# Tuning a nanobody against a Shinella LuxR family protein

The starting design was a 121-residue nanobody (VHH) modelled against a regulatory LuxR family protein from Shinella, possibly just one domain of it.

Target: MTSTTQCPLPARLIEIVSLIADGLSAKEIAKRLGISPTTINNYIATAMAITGVHRSTALVATALRKGWIE

Starting nanobody: QVQLVESGGGLVQAGGSLRLSCTASGYTSDLNNMAWYRQAPGKERELVAAIASDGFTHYADSVKGRFTISRDNTKNTVSLQMDSLKPEDTAVYYCNAIRILRGTYDADDFWGQGTQVTVSS

Structure prediction before any mutation:
């Protein structure tokens, strides 16, 4: 599995950011992926640390602008 | 609300090691991520390593295999073991913490004042 061009996020985090962009809640993402909502929030915080943004709208916008998700 | 205090910086020769430590105080429950960033003169601040409260880690490619991040949730401390140091690692290293706000995907972030690491050739 290769990441999108120049994407700094691990594949697991890209997947979670994509689901956030689709409008899923942490609970819904947790159910779909079979992990706890706390774990989802931990991954979101990791994605925010990597990208330097601290709002979900900015995280999604950054991922879209950079071509990391579609 | 949350204060972050770094320690462990200093001067070291290339090939040497340093261990940075950062302790969070104040309202420290639910710190979903803690991280180390660095900023060299004339460069943008960059992520070095991050560690989630459950132990999930991420490293910048430039430090993989040389740096190890670890976290003690009972002491709210994050550490960065830096081995095989290179002059390119010279920077101010900043501790960061992120809390995801309940009911949203937005976050508060907290920053330390930084600690200088200098690696001489």
């Amino acid at each position: 599995m290769t990441s999108t061009t120049q994407c700094p996020l691990p594949a697991r985090l890209i997947e979670i950011v994509s689901l956030i962009a689709d409008g899923l809640s942490a609970k819904e993402i947790a159910k779909r992926l079979g992990i706890s909502p706390t774990t989802i929030n931990n991954y979101i915080a990791t994605a925010m640390a990597i990208t330097g943004v601290h709002r979900s709208t900015a995280l999604v916008a950054t991922a879209l602008r950079k071509g990391w998700i579609e | 609300q949350v204060q972050l205090v770094e320690s462990g910086g200093g001067l070291v020769q290339a090939g040497g090691s340093l261990r940075l430590s950062c302790t969070a105080s104040g309202y420290t429950s639910d710190l979903n991520n803690m991280a180390w960033y660095r900023q060299a003169p004339g460069k943008e601040r960059e992520l070095v390593a991050a560690i989630a409260s459950d132990g999930f880690t991420h490293y910048a490619d430039s430090v993989k295999g040389r740096f190890t991040i670890s976290r003690d949730n009972t002491k709210n401390t994050v550490s960065l073991q830096m081995d095989s140091l290179k002059p390119e690692d010279t920077a101010v290293y900043y501790c960061n913490a992120i809390r995801i706000l309940r009911g949203t995907y937005d976050a508060d972030d907290f920053w330390g004042q930084g600690t200088q690491v200098t690696v001489s050739s």

Numbering is sequential along each chain rather than by an antibody scheme. Every structure and binding outcome here was computed, and none was measured.

The nanobody sat across the target helix running through N41, N42, A45, M48 and A49. CDR1 and CDR2 hydrogen-bonded to target N42, while CDR3 covered the helix with I98 and I100 and reached on to the target's H54–S56 stretch. Each round edited the best design so far, called the template.

## Round 1

In A52S/Y105A/D109E, binder A52 had grazed target N42 and T46, and D109 had hydrogen-bonded to target H54. Y105 had filled a pocket formed by target I20, S25, A26, I44 and S56, bonding to the backbone of L24–A26. The variant was predicted to be a better binder and became the template.

S52 settled against target N42, E109 kept the histidine bond, and A105 gave up the pocket but made a backbone hydrogen bond with target S56. Perhaps tyrosine had strained the loop, though no edit was isolated.

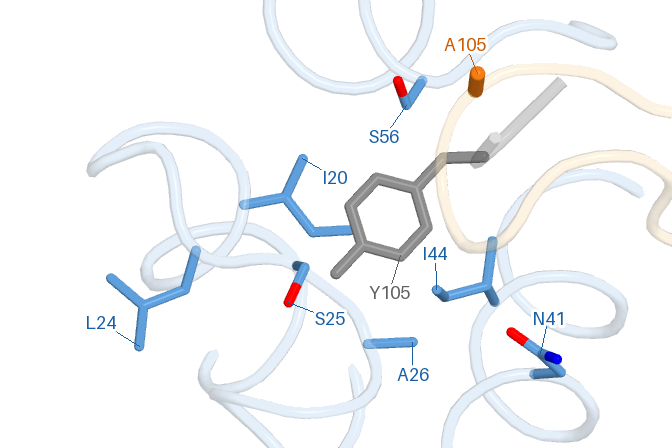
Y105A beside target I20, A26, I44 and S56, with the old side chain gray, the new one orange and target residues blue. Throughout, dashed lines are the polar contacts of just the one model drawn; the description keeps to bonds found in a majority of the models.

## Round 2

I100D/D106P replaced an isoleucine lying against target N41, I44, A45 and M48, and an aspartate salt-bridged to target R55. The substitutions sharply reduced predicted affinity and were dropped.

No reliable pose emerged. Aspartate would put charge on a largely nonpolar patch, while proline would remove the salt bridge and restrict the backbone, so either could be responsible.

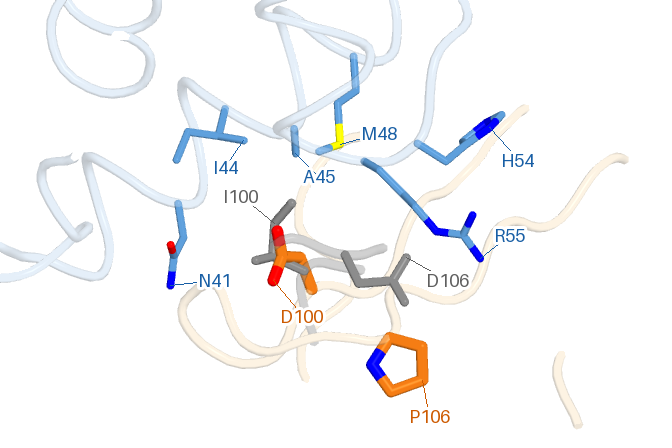
I100D/D106P laid onto the template's pose, near target I44, A45, M48 and R55.

## Round 3

S52Y/I98W altered a serine touching target N42 and an isoleucine resting on target A45, M48 and A49. The change hurt modelled binding badly, and the template stayed.

The variant could not be placed with confidence. Both original residues lay close against the helix, which probably left too little room for large rings.

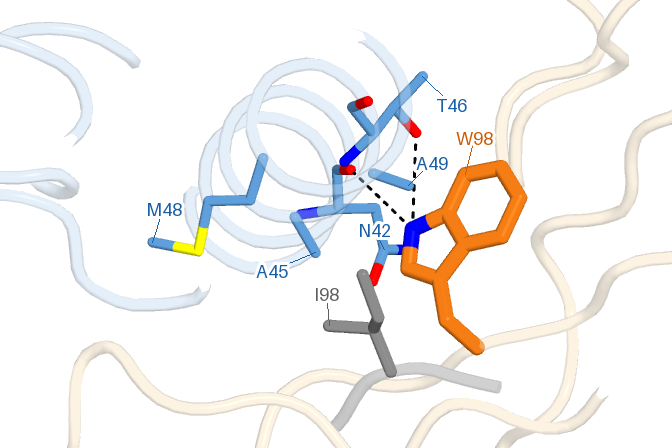
I98W by target A45, M48 and A49.

## Round 4

Before N33L/H58Y/E109D, binder N33 contacted target A45 and hydrogen-bonded to T46, H58 leaned on target I50, and E109 bonded to target H54. With the edits in place, the target was predicted to be engaged about as well as by the template, which was retained.

All three kept their partners, although L33 could not make the hydrogen bond. Nonpolar contact with the alanine and the threonine's methyl group may have compensated.

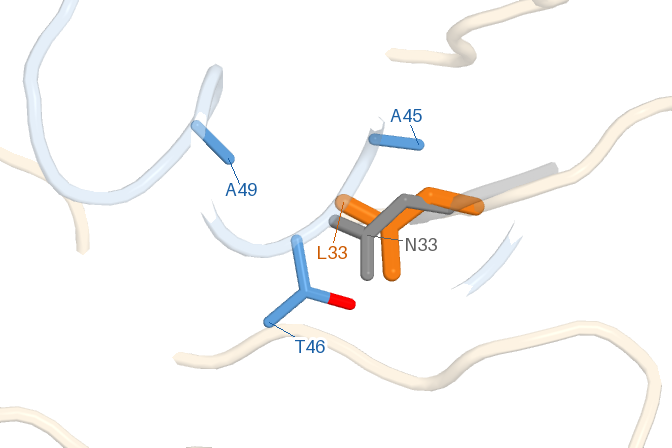
N33L next to target A45, T46 and A49.

## Round 5

S52A/I98L/A105F changed the serine beside target N42, the isoleucine over target A45, M48 and A49, and the alanine whose backbone bonded to target S56. Applied to this binder, the set was predicted to be detrimental and was discarded.

A52 and L98 kept their contacts, L98 added target H54, and F105 entered the pocket as far as target I29. However, binder N33 and D54 lost their hydrogen bonds to target T46 and N42. A rigid ring in the pocket may have disturbed the fit elsewhere.

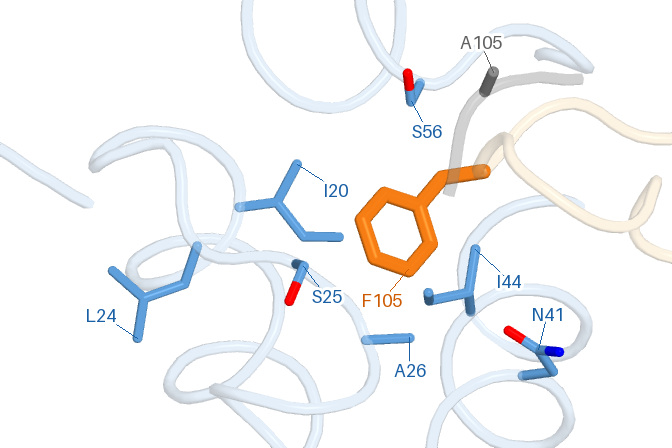
A105F among target I20, S25, A26 and I44.

## Round 6

In A50I/I100R/E109M, binder A50 had only brushed target T46, I100 had covered the patch around target I44 and A45, and E109 had bonded to target H54. This variant was a much worse binder in the model and was set aside.

The pose shifted. The new isoleucine met target T46, R100 traded its nonpolar contacts for a bond to target N41, and M109 touched the histidine without bonding. CDR1 also lost hydrogen bonds. Added bulk and mismatched polarity could both have displaced the nanobody.

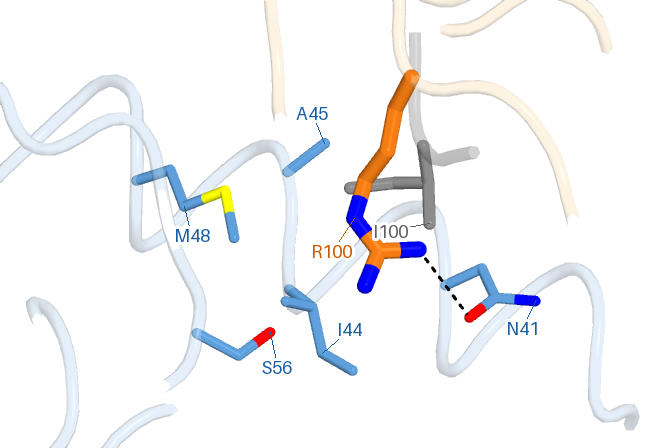
I100R near target N41, I44, A45 and M48.

## Round 7

A50H/E109Y revisited the alanine just within reach of target T46 and the glutamate bonded to target H54. The substitutions greatly reduced computed affinity, leaving the template unchanged.

Binder H50 hydrogen-bonded to target T46, but Y109 merely lay against the target histidine, and binder I98 and I100 lost target M48. As in round 6, position 50 grew while position 109 lost its acid, so their effects could not be separated.

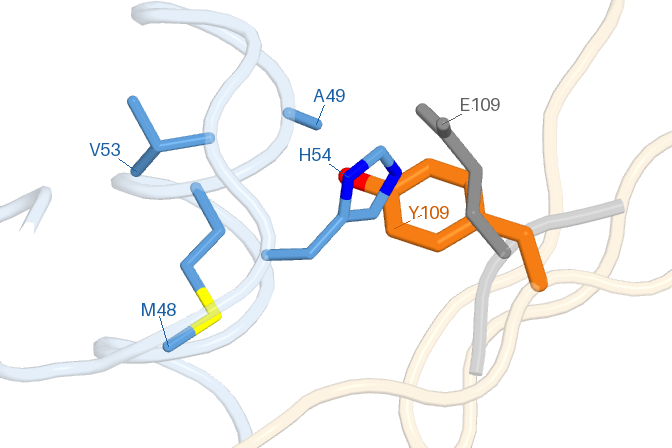
E109Y beside target V53 and H54.

## Round 8

N33F/F56Y/G103V involved the asparagine on target A45 and T46, a phenylalanine against target P10, L13, Y43 and T46, and a glycine skimming target A26 and N41. The change hurt predicted binding severely and was not kept.

The model gave no trustworthy complex. Every edit added bulk, and valine may also have prevented a loop shape that needed glycine.

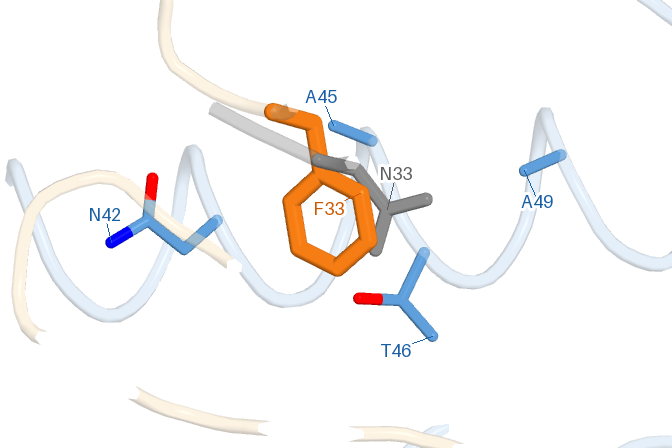
N33F facing target N42, A45, T46 and A49.

## Round 9

N33L/A105M replaced the asparagine that touched target A45 and bonded to T46, and the alanine with a backbone bond to target S56. With these in place, the modelled target was engaged better, and the variant became the template.

L33 covered target A45 and T46, M105 occupied the pocket of target I20, S25, A26 and I44, and binder D106 regained a bond to the target S56 backbone. Flexible methionine may fit here more easily than a ring. L33 had appeared in the neutral round 4, which points toward M105 without proving it.

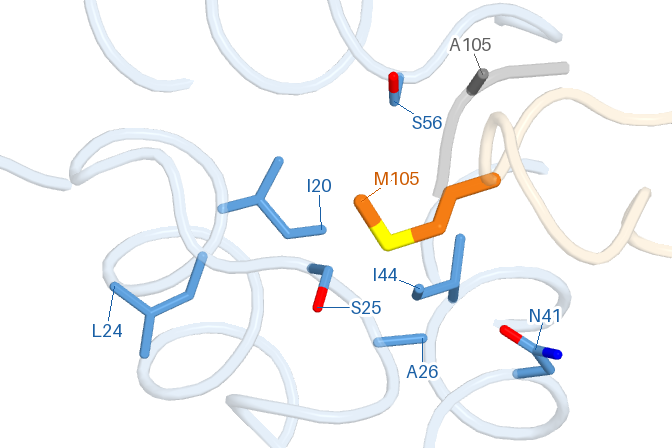
A105M among target I20, S25, A26 and I44.

## Round 10

S52A/H58Y changed binder residues touching target N42 and I50, respectively. The pair was predicted to be neutral for binding, so the template stood.

Both contacts persisted, although binder D54 lost its bond to target N42. Neither the serine hydroxyl nor the histidine's particular ring seemed essential.

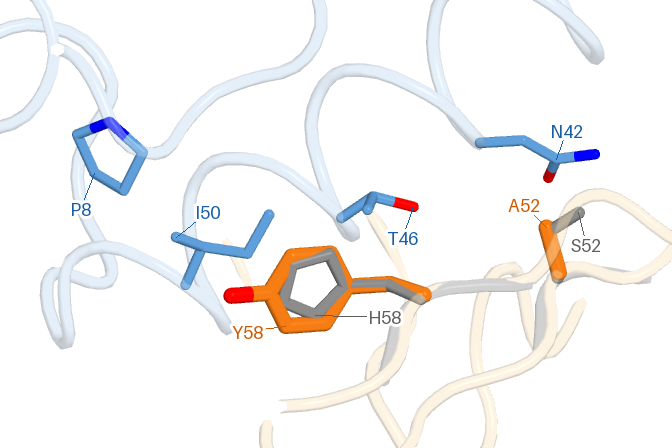
H58Y/S52A with target P8, N42, T46 and I50.

## Round 11

In L33I/S52Y/D106P, the leucine had rested on target A45 and T46, the serine had touched target N42, and the aspartate had paired with target R55 and bonded to S56. The variant was predicted to be a far worse binder and was dropped.

Its placement was too uncertain to read contacts. S52Y and D106P had each accompanied an earlier large loss, making them likelier causes than L33I.

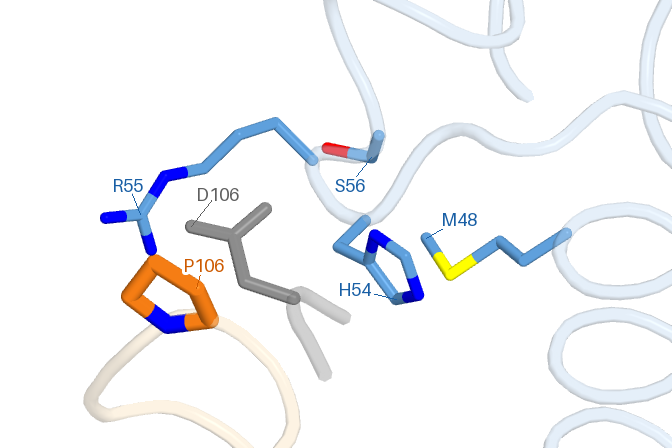
D106P overlaid on the template's pose, by target H54, R55 and S56.

## Round 12

N32T/D54A edited two binder residues that hydrogen-bonded to target N42, with N32 also touching target N41. The substitutions reduced predicted affinity and were not carried forward.

T32 touched target N41, N42 and A45 without a hydrogen bond, and A54 bonded to N42 only through its backbone. Binder S52 and S53 picked up bonds to that asparagine, but CDR3 lost some contacts. The original polar side chains probably positioned the loops better.

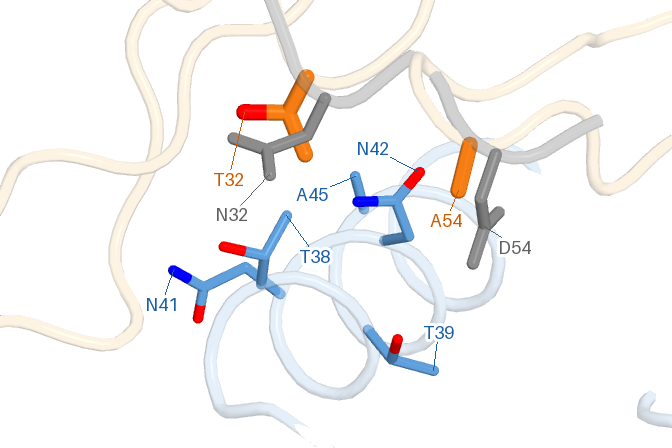
N32T/D54A around target T39, N41, N42 and A45.

## Round 13

L33W/M105V replaced the leucine over target A45 and T46 and the methionine in the pocket by target I20 and I44. The change hurt computed binding heavily, and the template remained.

No dependable pose resulted. Tryptophan probably crowded the helix, as phenylalanine may have in round 8, while short, branched valine could hardly match methionine's reach.

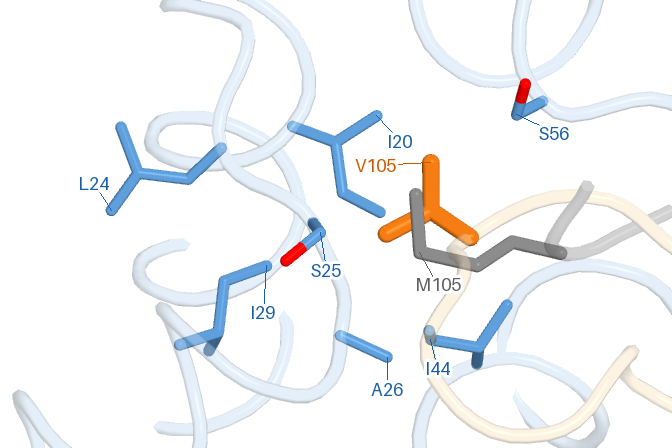
M105V near target I20, A26, I29 and I44.

## Round 14

H58F/I98L altered the histidine against target I50 and the isoleucine that by then touched only target A45. With both in place, the target was predicted to be engaged better, and this became the template.

F58 contacted target P10 as well as I50, L98 spanned target A45 and A49, and binder D54 gained a bond to target T39. Broader nonpolar coverage is a plausible reason, though neither edit was tested alone and L98 had also been part of round 5's loss.

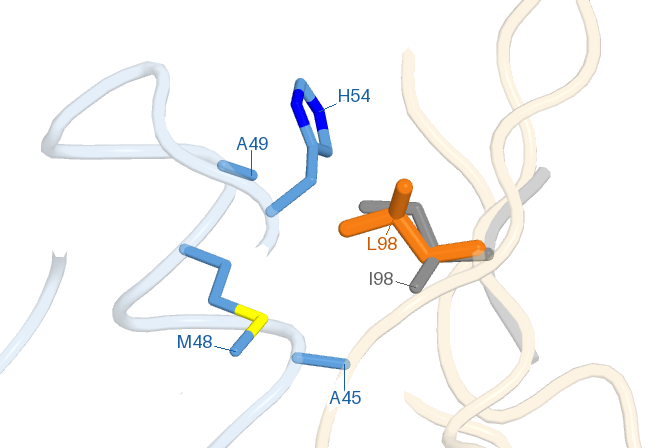
I98L over target A45, M48, A49 and H54.

## Round 15

Before I100W/T104S, binder I100 lay on target N41, I44 and A45, and the T104 backbone bonded to target S56. The pair was predicted to be strongly detrimental and was discarded.

W100 added target M48, but S104 made no lasting contact, and binder N32 and L33 lost contacts along the helix. The large ring may have wedged CDR1 away.

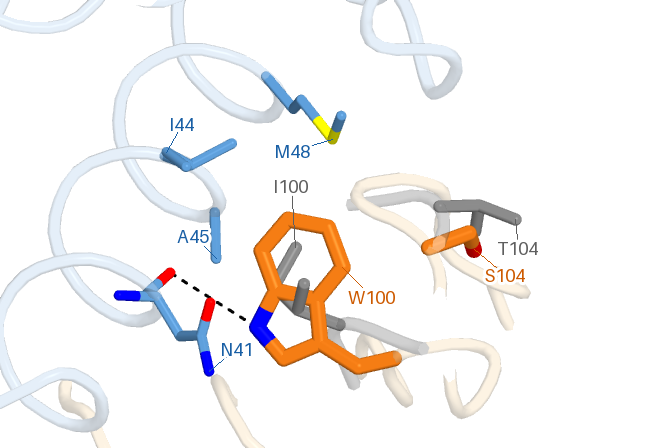
I100W/T104S with target N41, I44, A45 and M48.

## Round 16

D54H/T104Y changed the aspartate bonded to target T39 and N42 and the threonine whose backbone bonded to target S56. In the model, the variant was about as good a binder as the template, which stayed.

The binder's new histidine kept a bond to target N42 and touched T39 and Y43. Y104 entered the pocket and bonded to the target L24 backbone, while binder M105 lost target I20 and S25. One occupant apparently replaced another with little net gain.

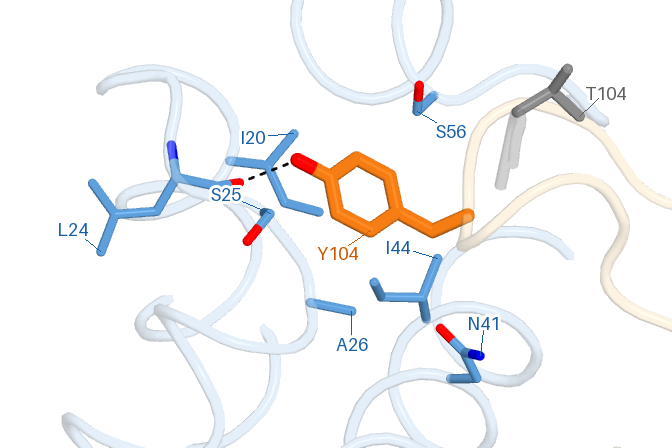
T104Y by target I20, L24, A26 and I44, with the old binder laid onto the new pose.

## Round 17

S52A/D54N/E109D involved the serine touching target N42, the aspartate bonded to target T39 and N42, and the glutamate bonded to target H54. The substitutions were roughly neutral for predicted affinity and were not adopted.

A52 still touched target N42, N54 bonded to it while losing T39, and D109 held the histidine. These conservative swaps seemed to preserve what mattered.

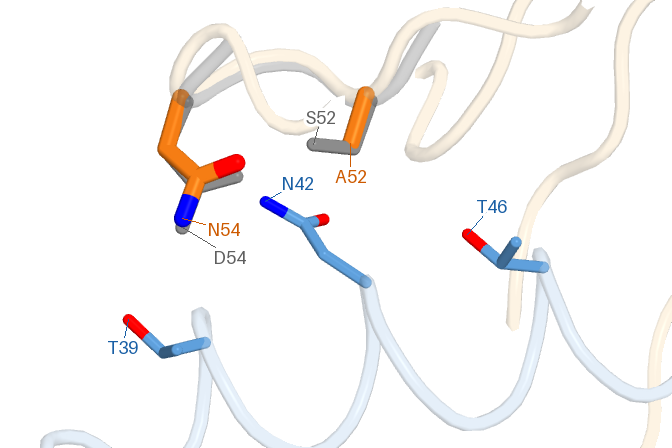
D54N/S52A near target T39, N42 and T46.

## What this target wants

The best design came from round 14 and carried N33L/A52S/H58F/I98L/Y105M/D109E. It had a confidently modelled interface and was predicted to bind far better than the start.

Final nanobody: QVQLVESGGGLVQAGGSLRLSCTASGYTSDLNLMAWYRQAPGKERELVAAISSDGFTFYADSVKGRFTISRDNTKNTVSLQMDSLKPEDTAVYYCNALRILRGTMDADEFWGQGTQVTVSS

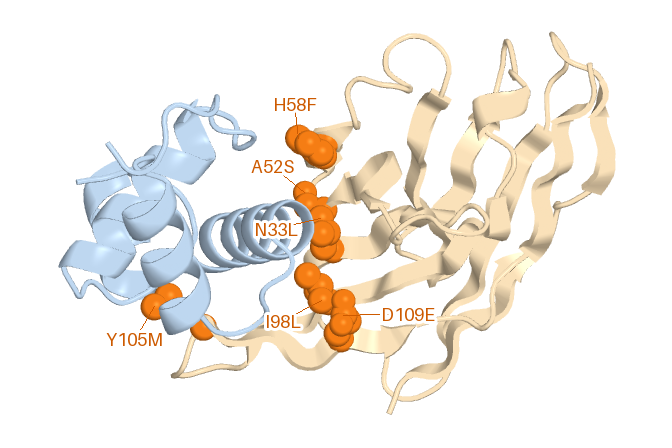
The final complex, with the target pale blue, the binder pale orange and side chains differing from the start as orange spheres.

Although edits were always tested in groups, the predictions favor medium aliphatic side chains at binder positions 33, 98 and 100, covering the helix around target A45. They favor aromatics at binder 56 and 58, against target Y43, T46, P10 and I50, and flexible methionine at binder 105 in the pocket by target I20 and I44.

Around that core, they favor hydrogen-bonding side chains at binder 32 and 54 for target N42, aspartate at 106 for target R55 and S56, and either acid at 109 for target H54. Binder positions 50 and 52 are best kept small.

The predictions argue against large rings at binder 33, 52, 98 and 100, charge at 100 and proline at 106. Extra local contact repeatedly came with losses elsewhere, so judge a larger side chain by how the whole interface sits afterward.